# Side-chain replacements in a nanobody against a C40 family peptidase

The target is a C40 family peptidase from Flavobacteriaceae, possibly one domain of a larger protein: MELLAIANSYKDVPYKAGGTTRRGMDCSGLVYISFKKVGVQLPRSSSAMSVKGEKISLKKVQSGDLLFFDISRLEGGINHVGLVTSIDKGDIRFIHSTTSQGVIVSSMDETYWKEEFVIAKRIF

The starting binder is a nanobody (VHH) of 122 residues: DVQLVESGGGSVQAGGSLRLSCAASGRISSIAYLAWFRQAPGKEREFVVAIVKRINSISYADSVKGRFTISVDNAKDTVYLQMNSLKPEDTAVYYCAAQRYSEYDGTIRFYWGLGTQVTVSS

Modelled complex:
């Protein structure tokens, strides 16, 4: 039961606020349940998760690290989280649950995600 | 790569105790995630307990809280699982597990032992 294999198994699960199941999950729900299955209890919200672990610069990010975002710089700061699944020649890819597409893999090379990025954290 | 070898399994009566050992190849102090999982016949492998050193966390499955204790002896490169107040439902093959990052490509790698049988009779 490996963390990345677990998280990837949720691809295409639709978005559901508060959800943690294959019927629907939100961004922190995906991360919460994936880590829970390997015995790591994280806080349920993305903002609370962001205070855990060691801060990692984007240059040093590895698979298994968490990426935190402040989408549209909305009130409350950090409001989104994804889990890094691979690094290929500097291209950081992460799995996350999005309101429009459910659970997908996105790239930090996309301007949108690069601009909304706040902090990366290493739990392991 | 890390090799993990479990020992200490056996048969006990309900209410008894066993202590499992997991010997690691290489230095266990450098391994950030150490865990025990178990698999009963006809069931999926399930989480028992994990240590995540970076966040100073030890987490137990609800079914074993208060009865099982994980510990680490860095000098001996060994992880232990003390199992007290054993129940028939604890019967399973117990696996030691570790995670570490590859220094070459940053890929997180998960390593399993071969397992040790624990049988608890009523």
């Amino acid at each position: 039961m490996e963390l990345l294999a677990i998280a990837n198994s949720y691809k295409d699960v639709p978005y559901k606020a508060g959800g943690t199941t294959r019927r629907g999950m939100d961004c922190s729900g995906l991360v919460y349940i994936s880590f829970k299955k390997v015995g790591v209890q994280l806080p349920r919200s993305s903002s609370a998760m962001s205070v855990k672990g060691e801060k990692i610069s984007l240059k040093k990010v590895q698979s298994g690290d968490l990426l935190f975002f402040d989408i549209s710089r909305l009130e409350g700061g950090i409001n989104h989280v994804g889990l890094v699944t691979s690094i290929d020649k500097g291209d950081i890819r992460f799995i996350h649950s999005t309101t429009s597409q459910g659970v997908i893999v996105s790239s930090m090379d996309e301007t949108y995600w690069k601009e909304e990025f706040v902090i990366a954290k290493r739990i392991f | 790569d890390v090799q993990l070898v479990e020992s200490g399994g056996g048969s006990v009566q309900a209410g008894g105790s066993l202590r499992l050992s997991c010997a690691a190849s290489g230095r266990i102090s450098s391994i950030a995630y150490l865990a025990w999982f178990r698999q009963a016949p006809g069931k999926e492998r399930e989480f028992v307990v994990a240590i995540v050193k970076r966040i100073n966390s030890i987490s137990y499955a609800d079914s074993v809280k208060g009865r099982f204790t994980i510990s680490v002896d860095n000098a001996k490169d060994t992880v232990y699982l003390q199992m007290n107040s054993l129940k028939p439902e604890d019967t399973a093959v117990y696996y030691c597990a570790a995670q570490r990052y590859s220094e070459y490509d940053g890929t997180i790698r998960f390593y399993w032992g071969l397992g040790t049988q624990v049988t608890v009779s009523s």

The site on the target brings together helix residues Glu2 to Leu4, Lys37 and Val38, strand residues Gly64 and Thr85, and several loop segments. These include Gly39 and Val40, Lys52 to Glu54, Gln62 and Ser63, and the chain's closing Arg122, Ile123 and Phe124.

All structures here are models, and every effect on binding is predicted from their interfaces, not measured. Numbering runs sequentially along each chain, with no antibody scheme. Each round changes the binder and compares it with the current lead, initially the starting design.

## Round 1: p.Tyr33Gln

Q: What happens when glutamine takes the place of Tyr33 in CDR1?

A: p.Tyr33Gln is predicted to diminish binding greatly. In the current lead, Tyr33 hydrogen-bonds to the backbone of target Val38 and rests against Val38 and Phe124. The variant cannot be placed reliably, so its contacts are unknown. Glutamine can form hydrogen bonds, but probably cannot stand in for a broad ring on this nonpolar patch. The tyrosine stays.

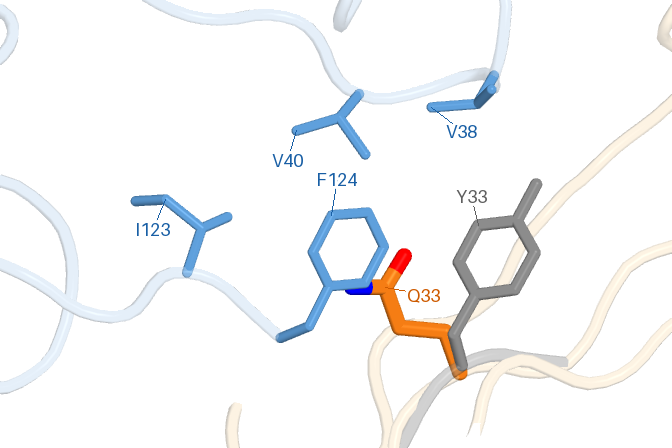
The p.Tyr33Gln variant laid onto the earlier design's pose near target Val38, Val40 and Phe124, with the old side chain gray, the new one orange and target residues blue. Only one of the repeated predictions is pictured each time, with dashes for its possible hydrogen bonds; some don't hold up in repeat predictions, and the text doesn't count them.

## Round 2: p.Tyr33Arg+p.Tyr101Ile

Q: How does the binder fare with arginine at 33 and isoleucine at 101, in CDR3?

A: With p.Tyr33Arg+p.Tyr101Ile, predicted affinity decreases sharply. The pair removes the ring beside target Val38 and also Tyr101, which touches target Gln62 and Arg122 and hydrogen-bonds to the Ser63 backbone. Again, no trustworthy pose emerges. A charge on the nonpolar patch is a plausible culprit, but this round cannot separate the two replacements. Neither is kept.

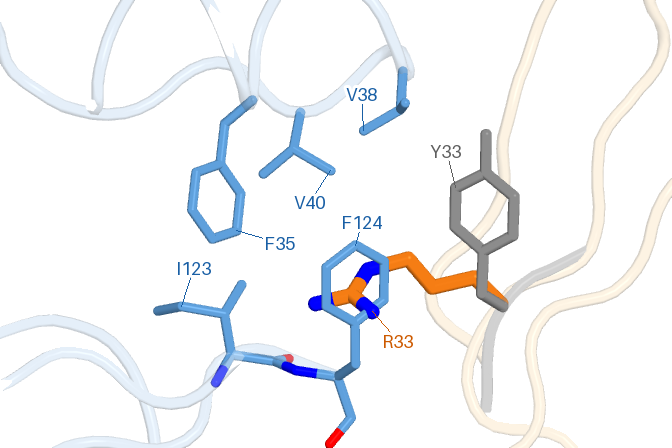
The p.Tyr33Arg replacement, with the variant laid onto the earlier design's pose, near target Phe35, Val38, Val40 and Phe124.

## Round 3: p.Phe110Ile

Q: What does exchanging an aromatic side chain for a branched one do at CDR3 position 110?

A: p.Phe110Ile is predicted to be harmful. Phe110 lies against target Glu2, whereas isoleucine only grazes Met1 and Glu2. Both side chains are hydrophobic, so the likely difference is the ring's reach and flat face. The current lead keeps Phe110.

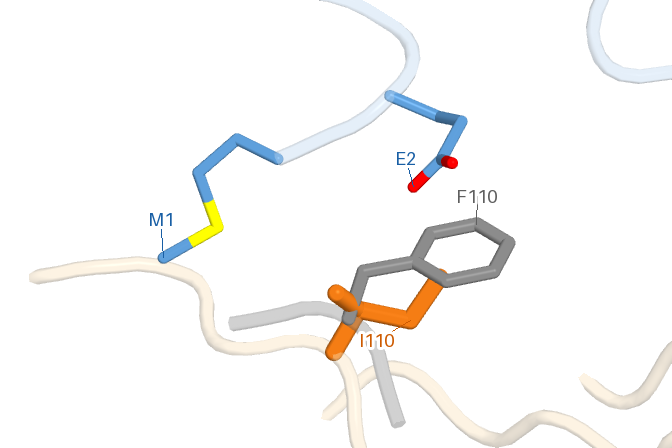
The p.Phe110Ile replacement beside target Met1 and Glu2.

## Round 4: p.Arg54Val

Q: What follows when valine replaces Arg54 in CDR2?

A: Predicted binding is greatly reduced by p.Arg54Val. The binder's Arg54 forms a salt bridge with the target's Glu54, hydrogen-bonds to the Phe124 backbone, and lies along Arg122, Ile123 and Phe124. Valine has neither the charge nor the length for this, and the modelled complex becomes too uncertain to read. Arginine's contacts apparently outweigh any repulsion from target Arg122 nearby, and it is retained.

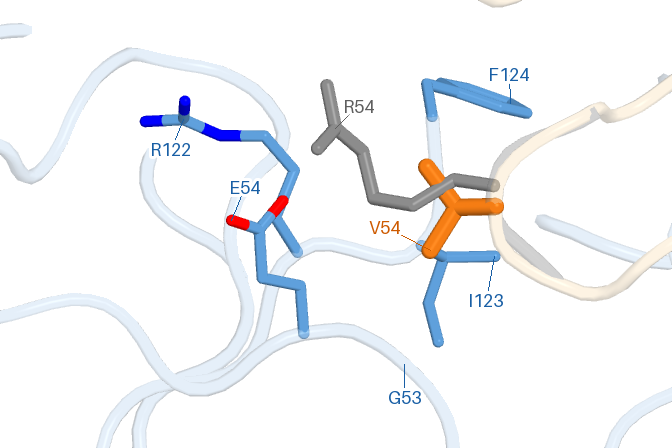
The p.Arg54Val replacement near target Glu54, Arg122, Ile123 and Phe124.

## Round 5: p.Val52Ser+p.Ile55Leu

Q: What is the effect of serine at 52 together with leucine at 55, both in CDR2?

A: p.Val52Ser+p.Ile55Leu is predicted to diminish binding. The binder's Val52 and Ile55 both press on target Ile123. Leucine maintains that contact, while the smaller, polar serine hardly reaches it. That casts suspicion on serine, though the pair alone cannot settle the matter. The current lead stands.

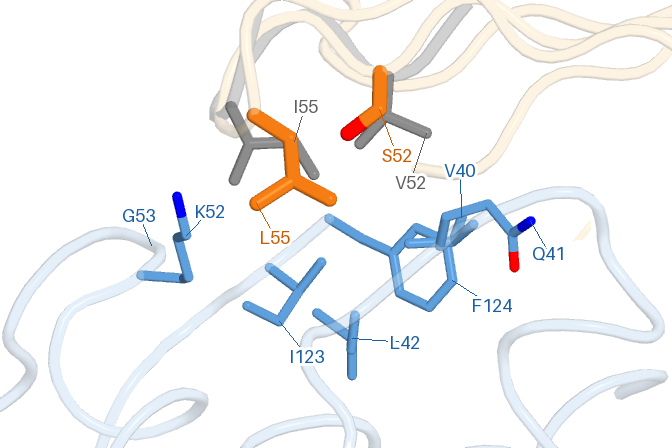
The p.Val52Ser+p.Ile55Leu replacements near target Val40, Lys52, Ile123 and Phe124.

## Round 6: p.Ile55Leu

Q: What does leucine at 55 do by itself?

A: p.Ile55Leu is predicted to be harmless, with binding essentially unchanged, and it is not adopted. Leucine meets target Ile123 as isoleucine does, so serine was probably responsible in round 5. However, the binder's Val52 loses its contact with Ile123 here too, at no evident cost. That lost contact alone therefore does not explain the earlier result.

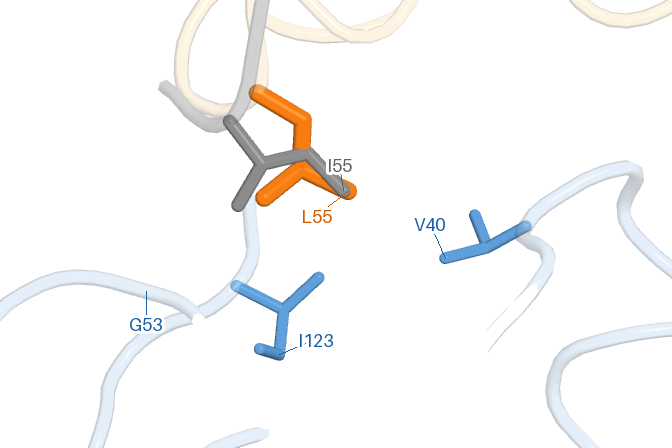
The p.Ile55Leu replacement beside target Val40, Gly53 and Ile123.

## Round 7: p.Phe110Tyr

Q: What difference does a hydroxyl on the ring at 110 make?

A: A large one: p.Phe110Tyr is predicted to be very harmful. Phenylalanine sits against target Glu2, but the tyrosine variant yields no dependable pose. The hydroxyl may crowd its surroundings or be buried without a partner, though there are no contacts to confirm either idea. Phe110 stays, and rounds 3 and 7 together suggest a preference for an unsubstituted ring.

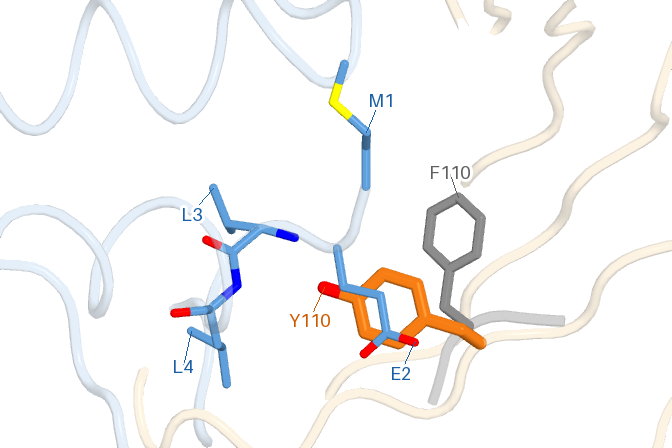
The p.Phe110Tyr variant laid onto the earlier design's pose, near target Met1, Glu2, Leu3 and Leu4.

## Round 8: p.Ile108Leu

Q: What comes of moving a side-chain branch at CDR3 position 108?

A: p.Ile108Leu is predicted to boost binding, and the variant becomes the current lead. Both residues hydrogen-bond through their backbone to target Ser63 and nestle against Phe124, so the contacts do not explain the gain. Leucine branches one carbon farther from the main chain, which might let the same nonpolar bulk fit more comfortably.

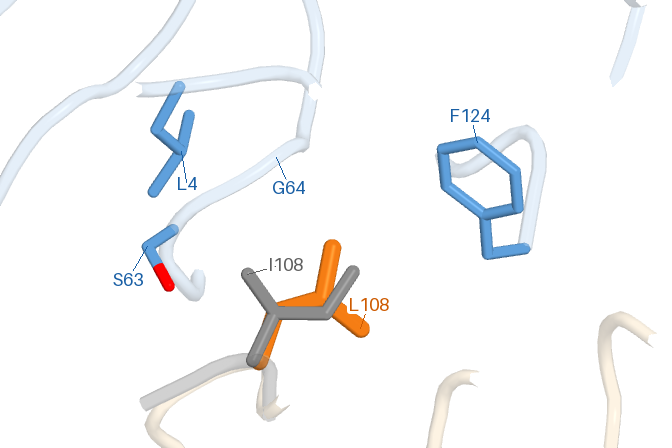
The p.Ile108Leu replacement among target Leu4, Ser63, Gly64 and Phe124.

## Round 9: p.Arg54Gly

Q: How does the binder respond to having no side chain at 54?

A: Predicted affinity decreases with p.Arg54Gly. The salt bridge to target Glu54 and the hydrogen bond to Phe124 disappear, and glycine merely brushes Ile123 and Phe124. Like valine, it probably suffers from losing arginine's reach and charge. The contacts do not show why its penalty is milder, and the two were compared with different leads. Arg54 remains.

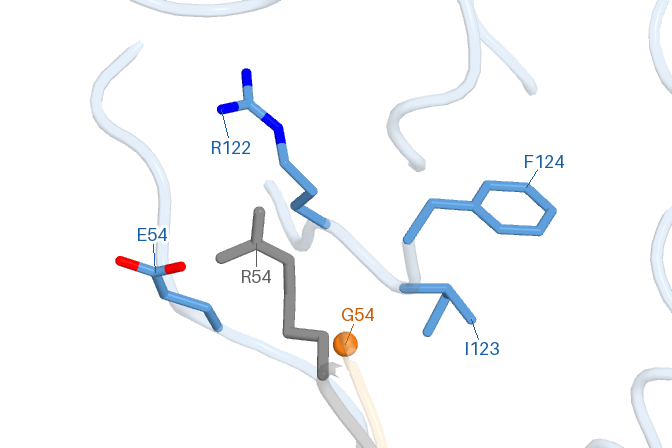
The p.Arg54Gly replacement near target Glu54, Arg122, Ile123 and Phe124.

## Round 10: p.Tyr101Pro+p.Thr107Trp

Q: What do proline at 101 and tryptophan at 107 do together in CDR3?

A: p.Tyr101Pro+p.Thr107Trp is predicted to be harmful. Proline still touches target Gln62 but lacks tyrosine's contact with Arg122 and its hydrogen bond to Ser63. Thr107 only skims target Ser63, while tryptophan extends to Ser86. Proline's constraint on the loop or tryptophan's bulk could be responsible, and neither is isolated here. Both are discarded.

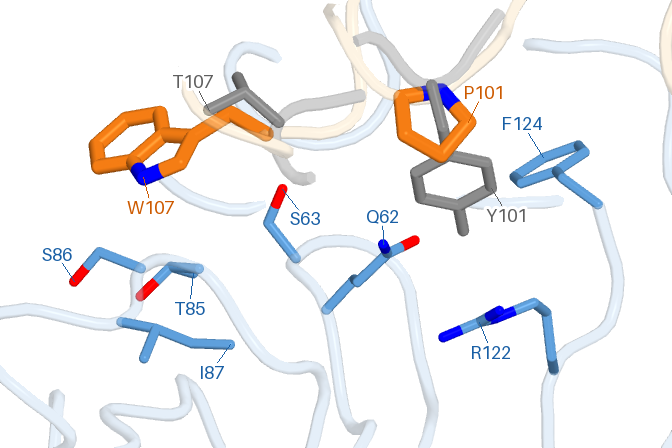
The p.Tyr101Pro+p.Thr107Trp replacements near target Gln62, Ser63, Ser86 and Arg122.

## Round 11: p.Tyr33Asn

Q: What is the result of asparagine at position 33?

A: p.Tyr33Asn is predicted to diminish binding severely. Tyrosine's hydrogen bond to target Val38 and its packing on Val38 and Phe124 give way to a complex with no reliable pose. Glutamine, arginine (in a pair) and asparagine all share this result. The likely lesson is that polar groups cannot substitute for a ring that covers nonpolar surface and holds a hydroxyl in place. Tyr33 is kept.

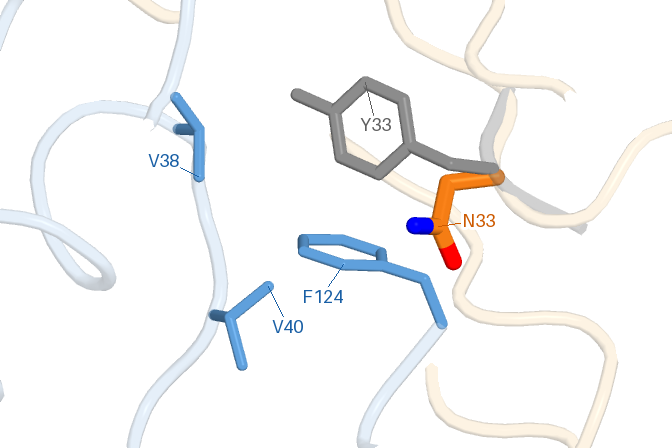
The p.Tyr33Asn variant laid onto the earlier design's pose, near target Val38, Val40 and Phe124.

## Round 12: p.Ile55Leu+p.Gln99Met

Q: What happens when leucine at 55 is combined with methionine at 99, in CDR3?

A: Predicted binding is greatly improved by p.Ile55Leu+p.Gln99Met, and both enter the current lead. Leu55 preserves the contact with target Ile123. Gln99 lies against target Phe124, while methionine touches both Phe124 and Val38. Elsewhere, the binder's Arg54 now also packs against target Glu54, and Tyr101 gives up its hydrogen bond to Ser63.

Methionine is flexible and similar in size to glutamine, but nonpolar, which should suit this patch. Since leucine alone made little difference in round 6, methionine is the likelier source of the gain, although it is never tested alone.

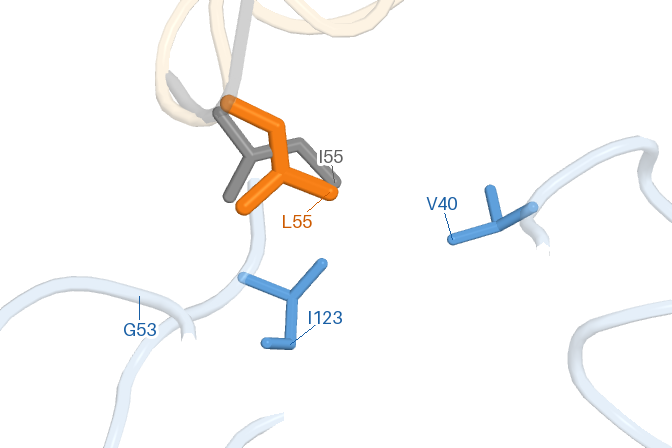
The p.Ile55Leu replacement near target Val40, Gly53 and Ile123.

## Round 13: p.Leu108Pro

Q: How does proline behave at position 108?

A: With p.Leu108Pro, predicted affinity decreases steeply. Proline touches target Leu4 and Ser63, but leucine's backbone hydrogen bond to Ser63 and its contact with Phe124 are gone. The binder's Met99 also parts from target Val38. Proline has no backbone NH and restricts the main chain, so it may disturb the loop beyond its own position. Leu108 is retained.

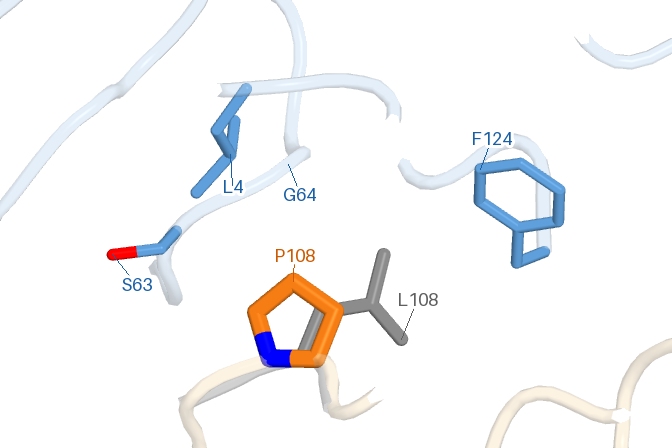
The p.Leu108Pro replacement among target Leu4, Ser63, Gly64 and Phe124.

## Round 14: p.Tyr101Ile

Q: What does isoleucine at 101 do with Tyr33 left in place?

A: p.Tyr101Ile is predicted to be helpful and joins the current lead. Tyr101 at this stage touches target Gln62, Arg122 and Phe124, whereas isoleucine settles against Gln62 and Ser63. The binder's Tyr33 gains contact with target Val40, Leu55 with target Lys52, and Leu108 with target Ser63, while Arg54 stops packing on Phe124.

The smaller side chain may let the whole binder seat differently. The result also points toward arginine at 33 as the trouble in round 2, though the background has changed since then.

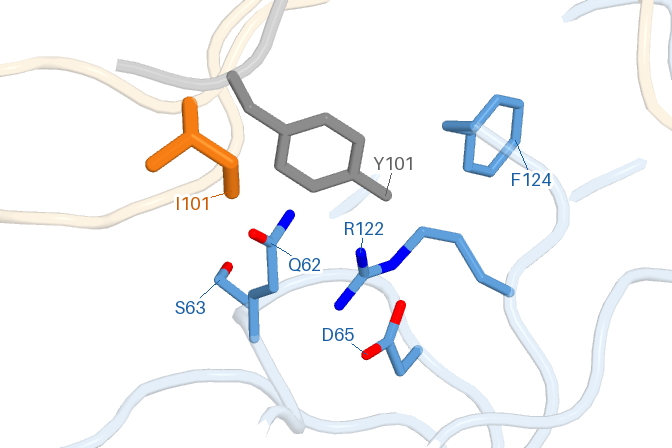
The p.Tyr101Ile replacement near target Gln62, Ser63, Arg122 and Phe124.

## Round 15: p.Leu108Gln

Q: What is the effect of an amide side chain at 108?

A: p.Leu108Gln is predicted to diminish binding greatly. Leucine fits against target Ser63, Gly64 and Phe124. Glutamine makes only glancing contact with these and with Leu3 and Leu4, and the backbone hydrogen bond to Ser63 is lost.

The binder's Val52, Arg54 and Ile101 pick up contact with Phe124, but Tyr33 leaves target Val40, Leu55 leaves Lys52, and Met99 leaves Val38. Glutamine has a backbone NH, so this position seems also to need a nonpolar side chain that holds the loop in place. Leu108 stays.

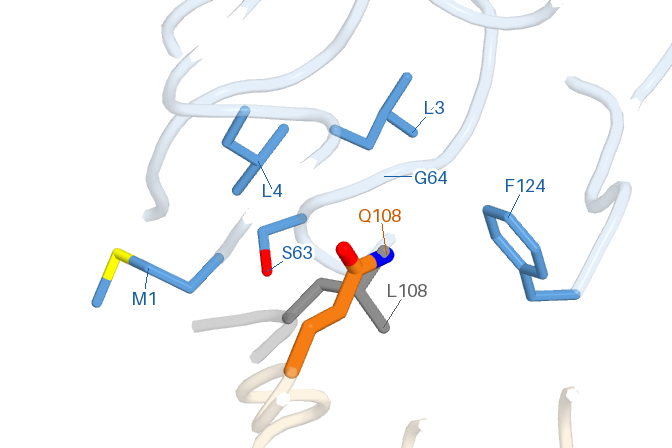
The p.Leu108Gln replacement among target Leu3, Leu4, Ser63, Gly64 and Phe124.

## The resulting design: p.Ile55Leu+p.Gln99Met+p.Tyr101Ile+p.Ile108Leu

The best design is the lead from round 14. Its modelled interface is confident, and its predicted binding is greatly improved over the start.

Its sequence is: DVQLVESGGGSVQAGGSLRLSCAASGRISSIAYLAWFRQAPGKEREFVVAIVKRLNSISYADSVKGRFTISVDNAKDTVYLQMNSLKPEDTAVYYCAAMRISEYDGTLRFYWGLGTQVTVSS

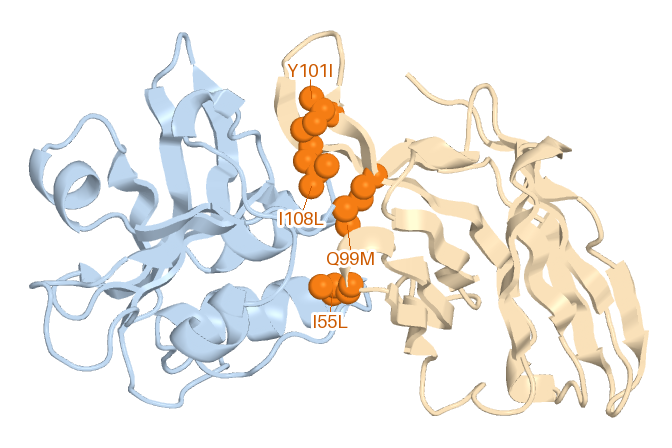
The whole final complex, with the target pale blue, the binder pale orange and the side chains that differ from the start as orange spheres.

## What this target wants from a binder

The predictions favor nonpolar coverage of target Val38 and Phe124, supported by well-placed polar bonds. Tyr33 supplies a ring for both residues and a hydrogen bond to the Val38 backbone. Met99 spans the same pair, with Ala32 beside Phe124 and framework Phe47 against Val38 and Gly39. Leucine is favored at 108, where it touches Phe124 and bonds through its backbone to Ser63.

Around this core, the models favor a long, positive arginine at binder position 54 to reach target Glu54, a compact isoleucine at 101 against Gln62 and Ser63, and phenylalanine at 110 against Glu2 and Val38. Position 55 accepts either isoleucine or leucine beside target Ile123.

The predictions argue against trading the ring at 33 for an amide or a charge, shortening Arg54, putting proline or glutamine at 108, and using isoleucine or tyrosine at 110. Serine at 52 and the combination of Pro101 with Trp107 are also disfavored, though that evidence comes from paired replacements.